# Shaping a minibinder against a DNA repair methyltransferase

A histidine on an exposed strand was the most distinctive residue of this site, offering a binder both a backbone to pair with and a ring to lean against. It belonged to the target, methylated-DNA--protein-cysteine methyltransferase from Pseudomonadota.

Target sequence: MKHSPNTLRSRYHSRLGSMTLAASNSQLVGVWFDGQKHQPDPGAWPTSSSDPILQACAEQLDEYFGGARSRFDLPLQLDLGTAFQQQVWRALLSIPSGTTVSYRKLSQGIGKPLAVRAVASAVGRNPFSILVPCHRVLGSDGSLTGYAGGLDRKRELLLHEDALKQ

Starting minibinder, 72 residues: MIVELKVYMLNYIELENGVRVAFYGIDPEGRERRVVVRLPESKFEEIERLGKELVARLYKPDPIQLKIEVEN

Predicted starting complex, target first:
């Protein structure tokens, strides 16, 4: 993905580890656990403590981790991805907190039932950890299978959302 | 003012000249609260250490008693 040269970042420290939040042009362009798969190099992005989109993101993450928020109301720049990726990521946004779907069901739901591996690849390249809930997608047998931020974080997010029995 | 809280979790965001911290805990009246404060840069190492300690305690839950000064 190519990011705007005016991209700003902040670092949010959660109980699941540090995260990079990034925004440009009044939209979020990314939310990553630091060190996760597919995280872009943020080295050139200036830090901002005053950007209103980054502030709103941090506030909504506070509410999410505190149990008071299950849906995010933030402007996301989804057109950073290919048309196929955008289709998959928009479908992820429809998965309610406290629920899970299989990769197969997700593929069927977007009208591409034979493209499960391509859908899984697009799920793994989601640039908006937590906010676009790729952690809510499981294998058909209920296995966690994979997560760009690591399976421990996936499990913790699902437990936080009461989507798994422990 | 001073807020007393048995803290079981904190999240924070780095600011240009400090840190904004969300503390999650139980107040002396037994109510769950979220307390958000801005602290000066001199507090960053303390907050980082406390955050790591609270994460370690997730496997042995043991809240930390804090007195948090908030801006009026």
């Amino acid at each position: 993905m190519k990011h705007s040269p005016n991209t700003l970042r902040s670092r949010y420290h959660s109980r699941l580890g540090s995260m990079t939040l990034a925004a440009s042009n009044s939209q979020l362009v990314g939310v990553w656990f630091d060190g996760q798969k597919h995280q872009p190099d943020p080295g050139a992005w200036p830090t901002s403590s005053s950007d209103p989109i980054l502030q709103a993101c941090a506030e909504q993450l506070d509410e999410y981790f505190g149990g008071a928020r299950s849906r995010f109301d933030l402007p996301l720049q989804l057109d950073l991805g290919t048309a196929f990726q955008q289709q998959v990521w928009r479908a992820l946004l429809s998965i309610p907190s406290g629920t899970t779907v299989s990769y197969r069901k997700l593929s069927q739901g977007i009208g591409k039932p034979l493209a499960v591996r391509a859908v899984a690849s697009a799920v793994g390249r989601n640039p908006f950890s937590i906010l676009v809930p790729c952690h809510r997608v499981l294998g058909s047998d209920g296995s966690l299978t994979g997560y760009a931020g690591g399976l421990d974080r996936k499990r913790e997010l699902l437990l936080h959302e009461d989507a798994l029995k422990q | 003012m001073i807020v007393e809280l048995k803290v079981y979790m904190l999240n924070y965001i780095e600011l240009e000249n400090g840190v904004r911290v969300a503390f999650y805990g139980i107040d002396p009246e037994g109510r769950e609260r979220r307390v958000v404060v801005r602290l000066p840069e001199s507090k960053f190492e303390e907050i980082e250490r406390l955050g790591k300690e609270l994460v370690a305690r997730l496997y042995k839950p043991d809240p930390i008693q804090l007195k948090i000064e908030v801006e009026n």

All structures and changes in binding described here came from computation, not experiment.

In the starting model, the binder's first strand ran alongside the target strand carrying that histidine, H13, while its second strand met a target helix around D62. Each design made one replacement in the reference, meaning the best design up to that point, and was compared with it.

## The first strand and its partner on the target

Replacing I with K at position 13 of the binder was predicted to be severely damaging. The isoleucine had rested against target S10 and Y12, and with lysine the binder could no longer be placed reliably. A likely reason was the cost of drawing a charged amine out of water into a spot that had held a hydrocarbon side chain.

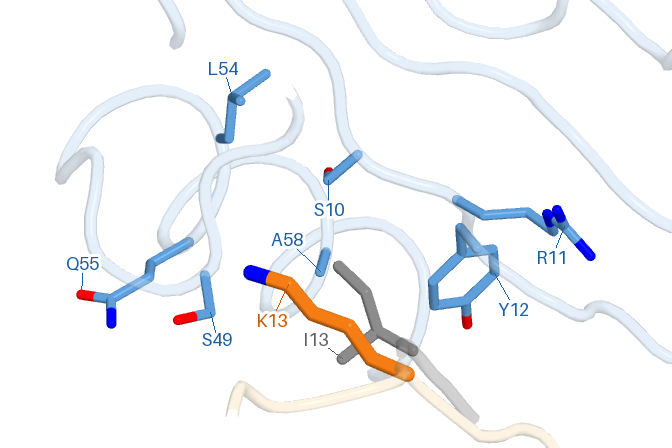
I to K at position 13, with the old side chain in gray, the new one in orange and target residues, including S10, Y12 and A58, in blue. The close-ups each come from a single predicted structure, whose polar contacts are dashed; a bond that most other predictions lack is treated as absent in the text.

The design with E to Y at position 14 was expected to be a weaker binder. Glutamate had paired its backbone with target R11, hydrogen-bonded to target H13 and packed against both. Tyrosine kept only the packing on H13. New contacts appeared elsewhere, including a hydrogen bond from binder Y59 to target E156, but apparently did not make up for the looser strand pairing.

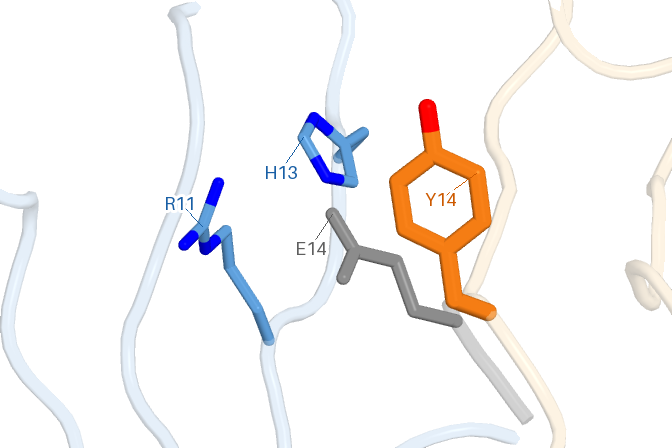
E to Y at position 14, beside target R11 and H13.

With L to E at position 10, the design was predicted to bind far worse. The leucine had made no lasting contact with the target, yet its replacement left no dependable model of the complex. Lost contacts could not explain this; leucine may instead have supported the binder's own fold.

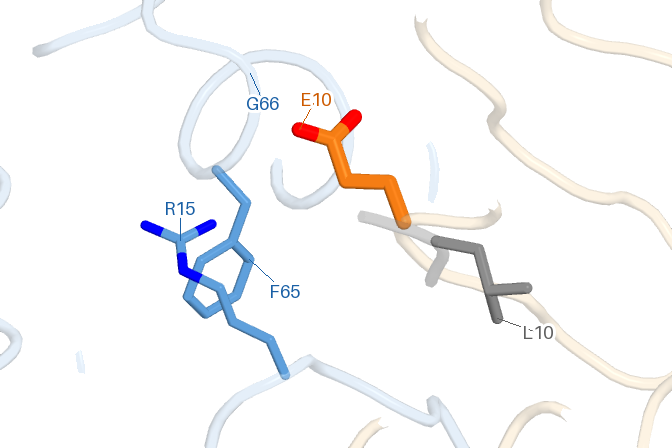
L to E at position 10, with target R15, F65 and G66.

Changing L to P at position 15 was predicted to be highly damaging. Leucine had touched S49 in a target loop, whereas the proline design had no well-defined bound position. Proline lacks a backbone NH and restricts the chain's shape, so it probably distorted the end of the pairing strand.

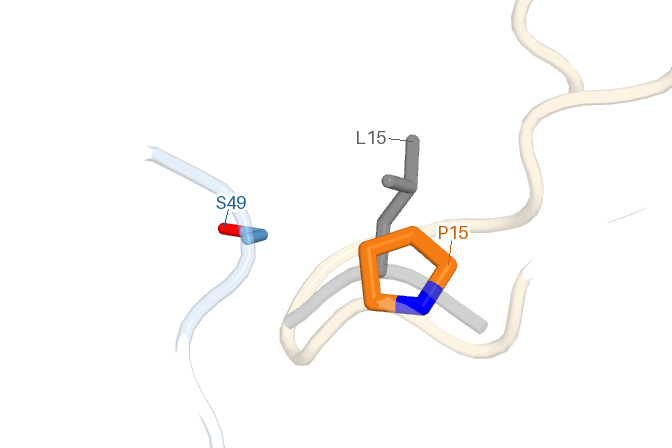
L to P at position 15, near target S49.

The design carrying L to D at position 10 was expected to be a much weaker binder. As with glutamate, no steady target contact was there to lose, but the docking became uncertain. The two results suggested that this position needed a hydrophobic residue, or at least could not accept a negative charge.

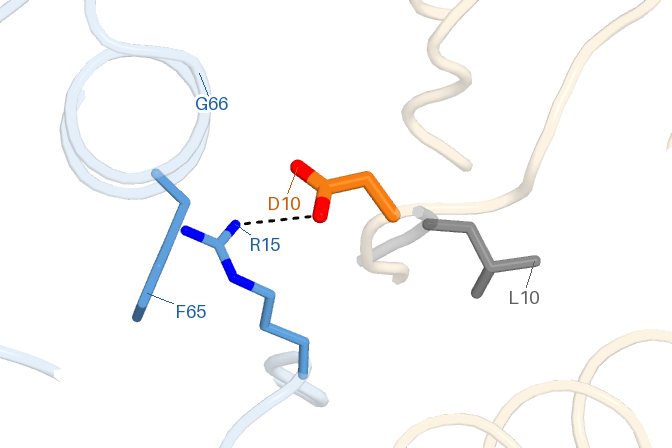
L to D at position 10, with target R15, F65 and G66.

Replacing Y with R at position 12 was predicted to be very damaging. The binder's tyrosine had held target H13 through backbone pairing, a further hydrogen bond and packing. Arginine gave no trustworthy complex, perhaps because its flexible, charged side chain could not stand in for a rigid ring against the histidine.

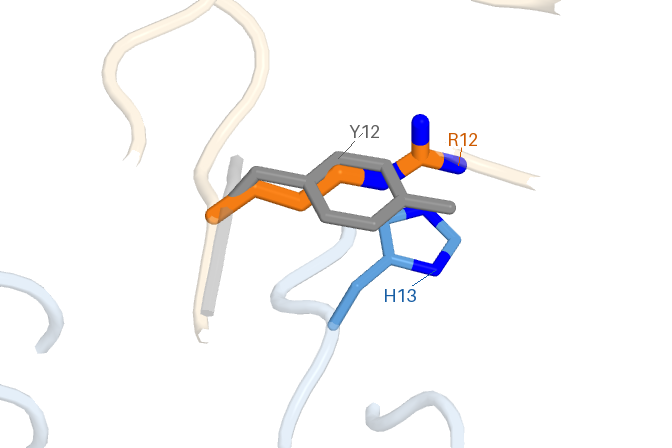
Y to R at position 12, next to target H13.

The design with Y to S at position 12 was also predicted to bind much worse. Serine retained a hydroxyl group, but no convincing arrangement replaced the tyrosine's grip on target H13. This pointed to the ring's surface and reach as the useful features. The starting sequence remained the reference.

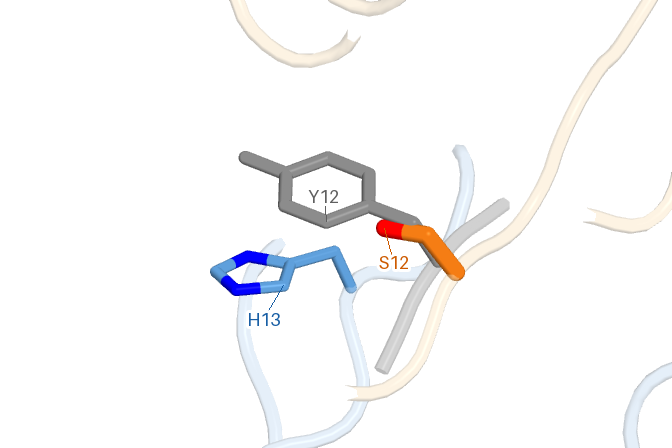
Y to S at position 12, next to target H13.

Changing I to Y at position 13 was predicted to be strongly advantageous, and this design became the reference. Tyrosine preserved the packing on target S10 and Y12 and extended it to L21, S49, Q55 and A58. It also hydrogen-bonded to target S10 and the backbone of S49. Elsewhere, binder R20 gained contact with target A58, while binder L15 lost its contact with S49.

The larger ring seemed to fill the space between the target's strand, loop and helix. Tyrosine suits such partly polar hollows because it combines a broad packing surface with a hydrogen-bonding tip.

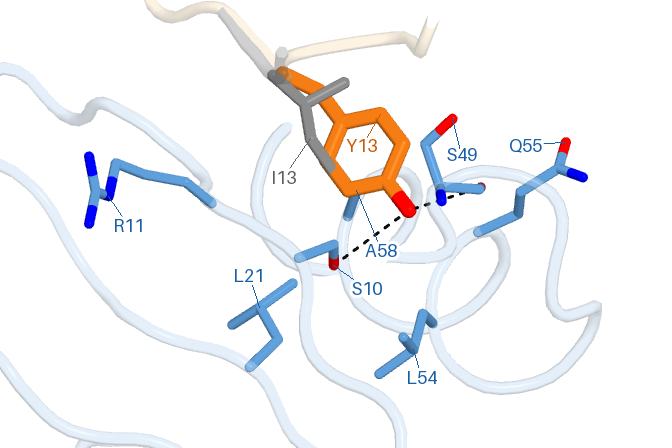
I to Y at position 13, among target S10, L21, S49, Q55 and A58.

Repeated on this new reference, Y to R at position 12 was again predicted to be severely damaging. Without the ring against target H13, the binder once more lacked a reliable placement. The improved packing next door evidently could not compensate.

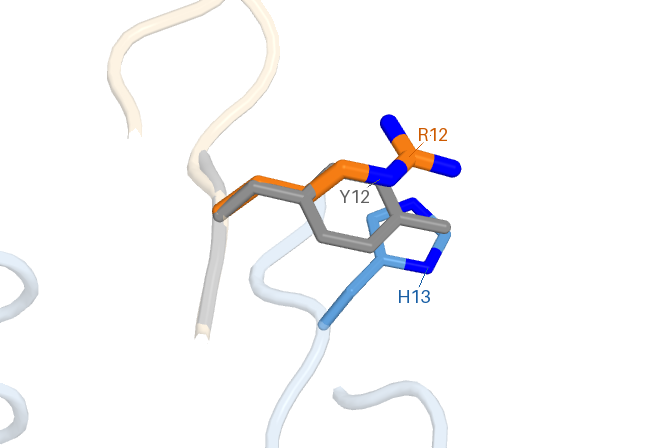
Y to R at position 12 in the binder carrying Y13, with target H13.

## The third strand and the target helix

The design with R to M at position 34 was expected to be a stronger binder, and the replacement was carried forward. On the binder's third strand, arginine had lain against target D62 and E63 without forming a steady salt bridge. Methionine touched only D62, and binder R20 lost its contacts with target A58.

The contacts therefore did not explain the gain. Possibly an uncharged side chain was easier to bury here than an arginine whose charge was poorly matched.

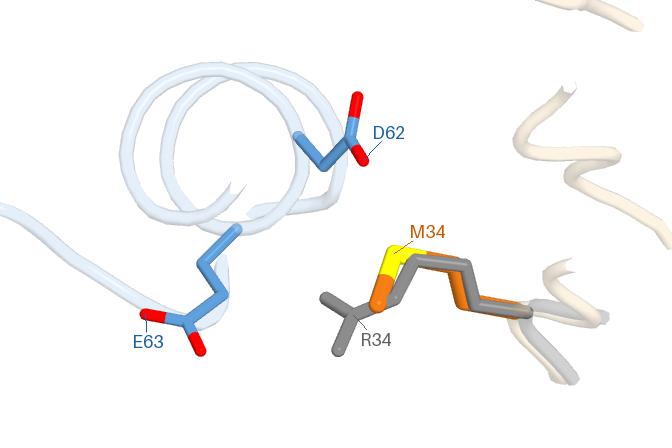
R to M at position 34, beside target D62 and E63.

## Around the rim of the interface

Replacing N with A at position 11 was predicted to be tolerated, with binding about unchanged. This first-strand asparagine had hydrogen-bonded to target Y12 and the backbone of R15, and packed on target Y12 and S14. Alanine kept only the Y12 packing, while binder L58 reached target R15 and binder Y13 regained a contact with target Q55. The lost hydrogen bonds may have been worth little more than bonds to water. The reference kept asparagine.

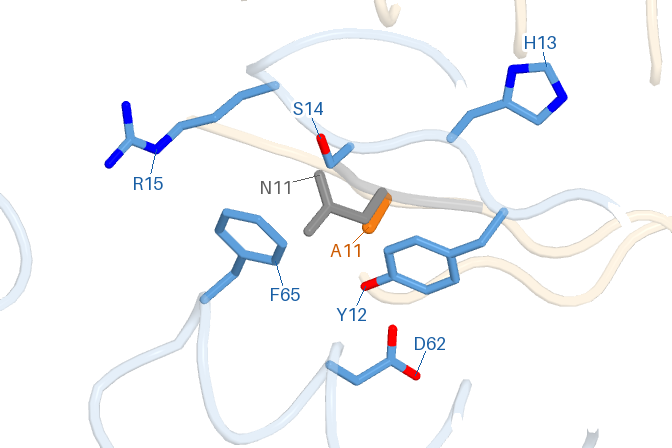
N to A at position 11, with target Y12, S14 and R15.

With Y to F at position 59, in the binder's helix, the design was predicted to bind about as well as the reference. Neither ring held a persistent target contact, so the hydroxyl appeared dispensable. Binder Y13 again picked up target Q55, to no clear benefit, and the replacement was not kept.

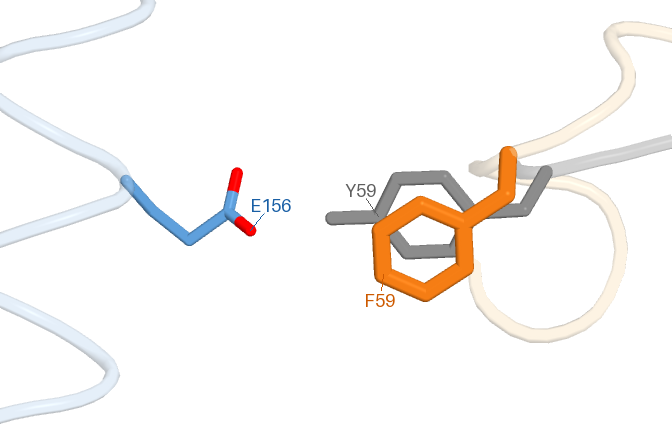
Y to F at position 59, with target E156.

The design carrying P to K at position 61 was predicted to bind better and became the reference. Neither residue in this binder loop made steady contact with the target, so the interface offered no direct explanation. A more flexible loop or a more favorable overall charge might have contributed.

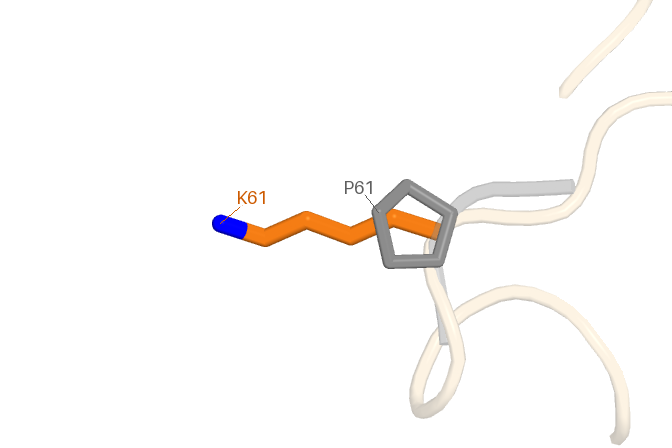
P to K at position 61, with no target residue near enough to be shown.

## Between the target's helix and loop

Changing R to M at position 20 was predicted to be highly damaging. From the binder's second strand, arginine had formed a salt bridge with target D62 and packed against E59, whereas methionine engaged neither. The contrast with position 34 was instructive: the same replacement here removed a paired charge, which probably helped anchor the binder to the acidic helix.

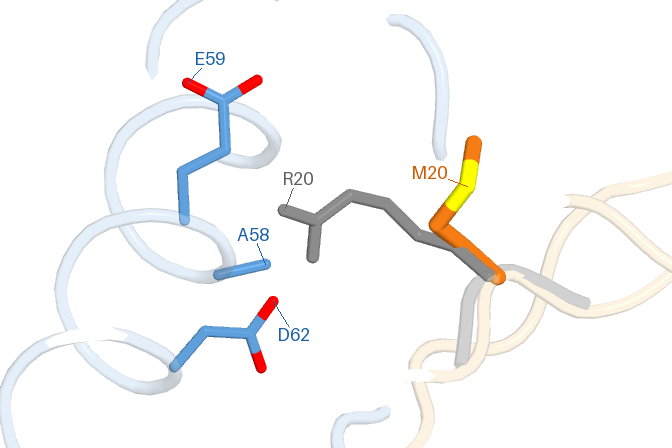
R to M at position 20, facing target A58, E59 and D62.

The design with Y to R at position 13 was expected to be a weaker binder. Arginine hydrogen-bonded to target S10 and the backbones of S48 and S49, and still touched S49 and A58, but lost the packing on target Y12 and L21. Binder L15 recovered its contact with S49. Arginine's many hydrogen-bond donors may explain why it stayed docked where lysine had not, although the two were tried in different references. Polar contacts did not appear to replace the ring's packing.

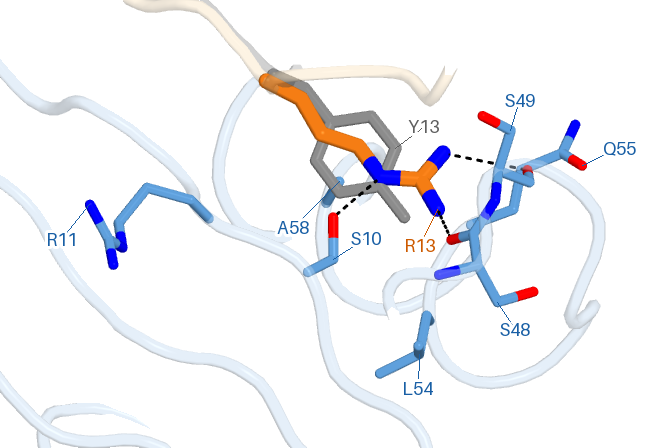
Y to R at position 13, among target S10, S48, S49 and A58.

Replacing E with R at position 16 was predicted to be tolerated, with no clear gain or loss, and was not carried forward. In the loop after the binder's first strand, glutamate had packed on target S49 and shared hydrogen bonds with it. Arginine retained only the bond made by its own backbone. Since even a charge reversal mattered little, the side chain's contacts probably contributed little.

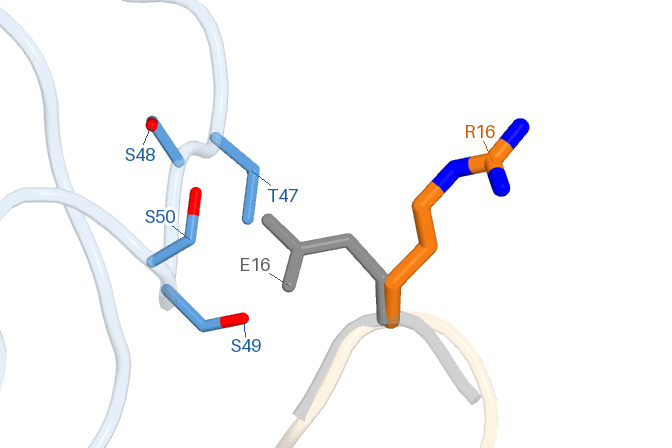
E to R at position 16, beside target T47, S48, S49 and S50.

## The interface as a whole

The best design combined I to Y at position 13, R to M at position 34 and P to K at position 61. It was predicted to bind far better than the starting minibinder, with a confidently modelled interface.

Final sequence: MIVELKVYMLNYYELENGVRVAFYGIDPEGRERMVVVRLPESKFEEIERLGKELVARLYKKDPIQLKIEVEN

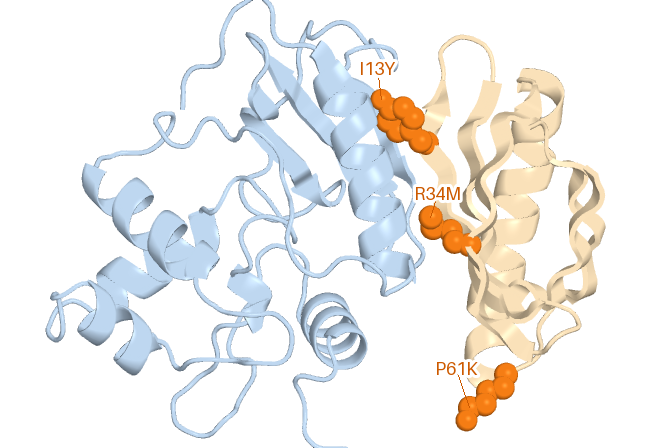
The final complex, with the target in pale blue, the binder in pale orange and the side chains that differ from the start as orange spheres.

The predictions favored a binder whose positions 12 to 14 lay along the target's exposed strand. They preferred tyrosine at 12 against target H13, tyrosine at 13 to fill the hollow and bond to target S10 and S49, and glutamate at 14 beside target R11 and H13. Against the target helix, they favored arginine at binder position 20 to pair with D62, but uncharged methionine at 34. Lysine was preferred to proline at binder position 61 for unclear reasons, while positions 11, 16 and 59 each accepted the one alternative tried.

The binder replacements to avoid, according to these predictions, were a positive charge at 13, loss of the ring at 12, tyrosine at 14, loss of the charge at 20, an acidic residue at 10 and proline at 15.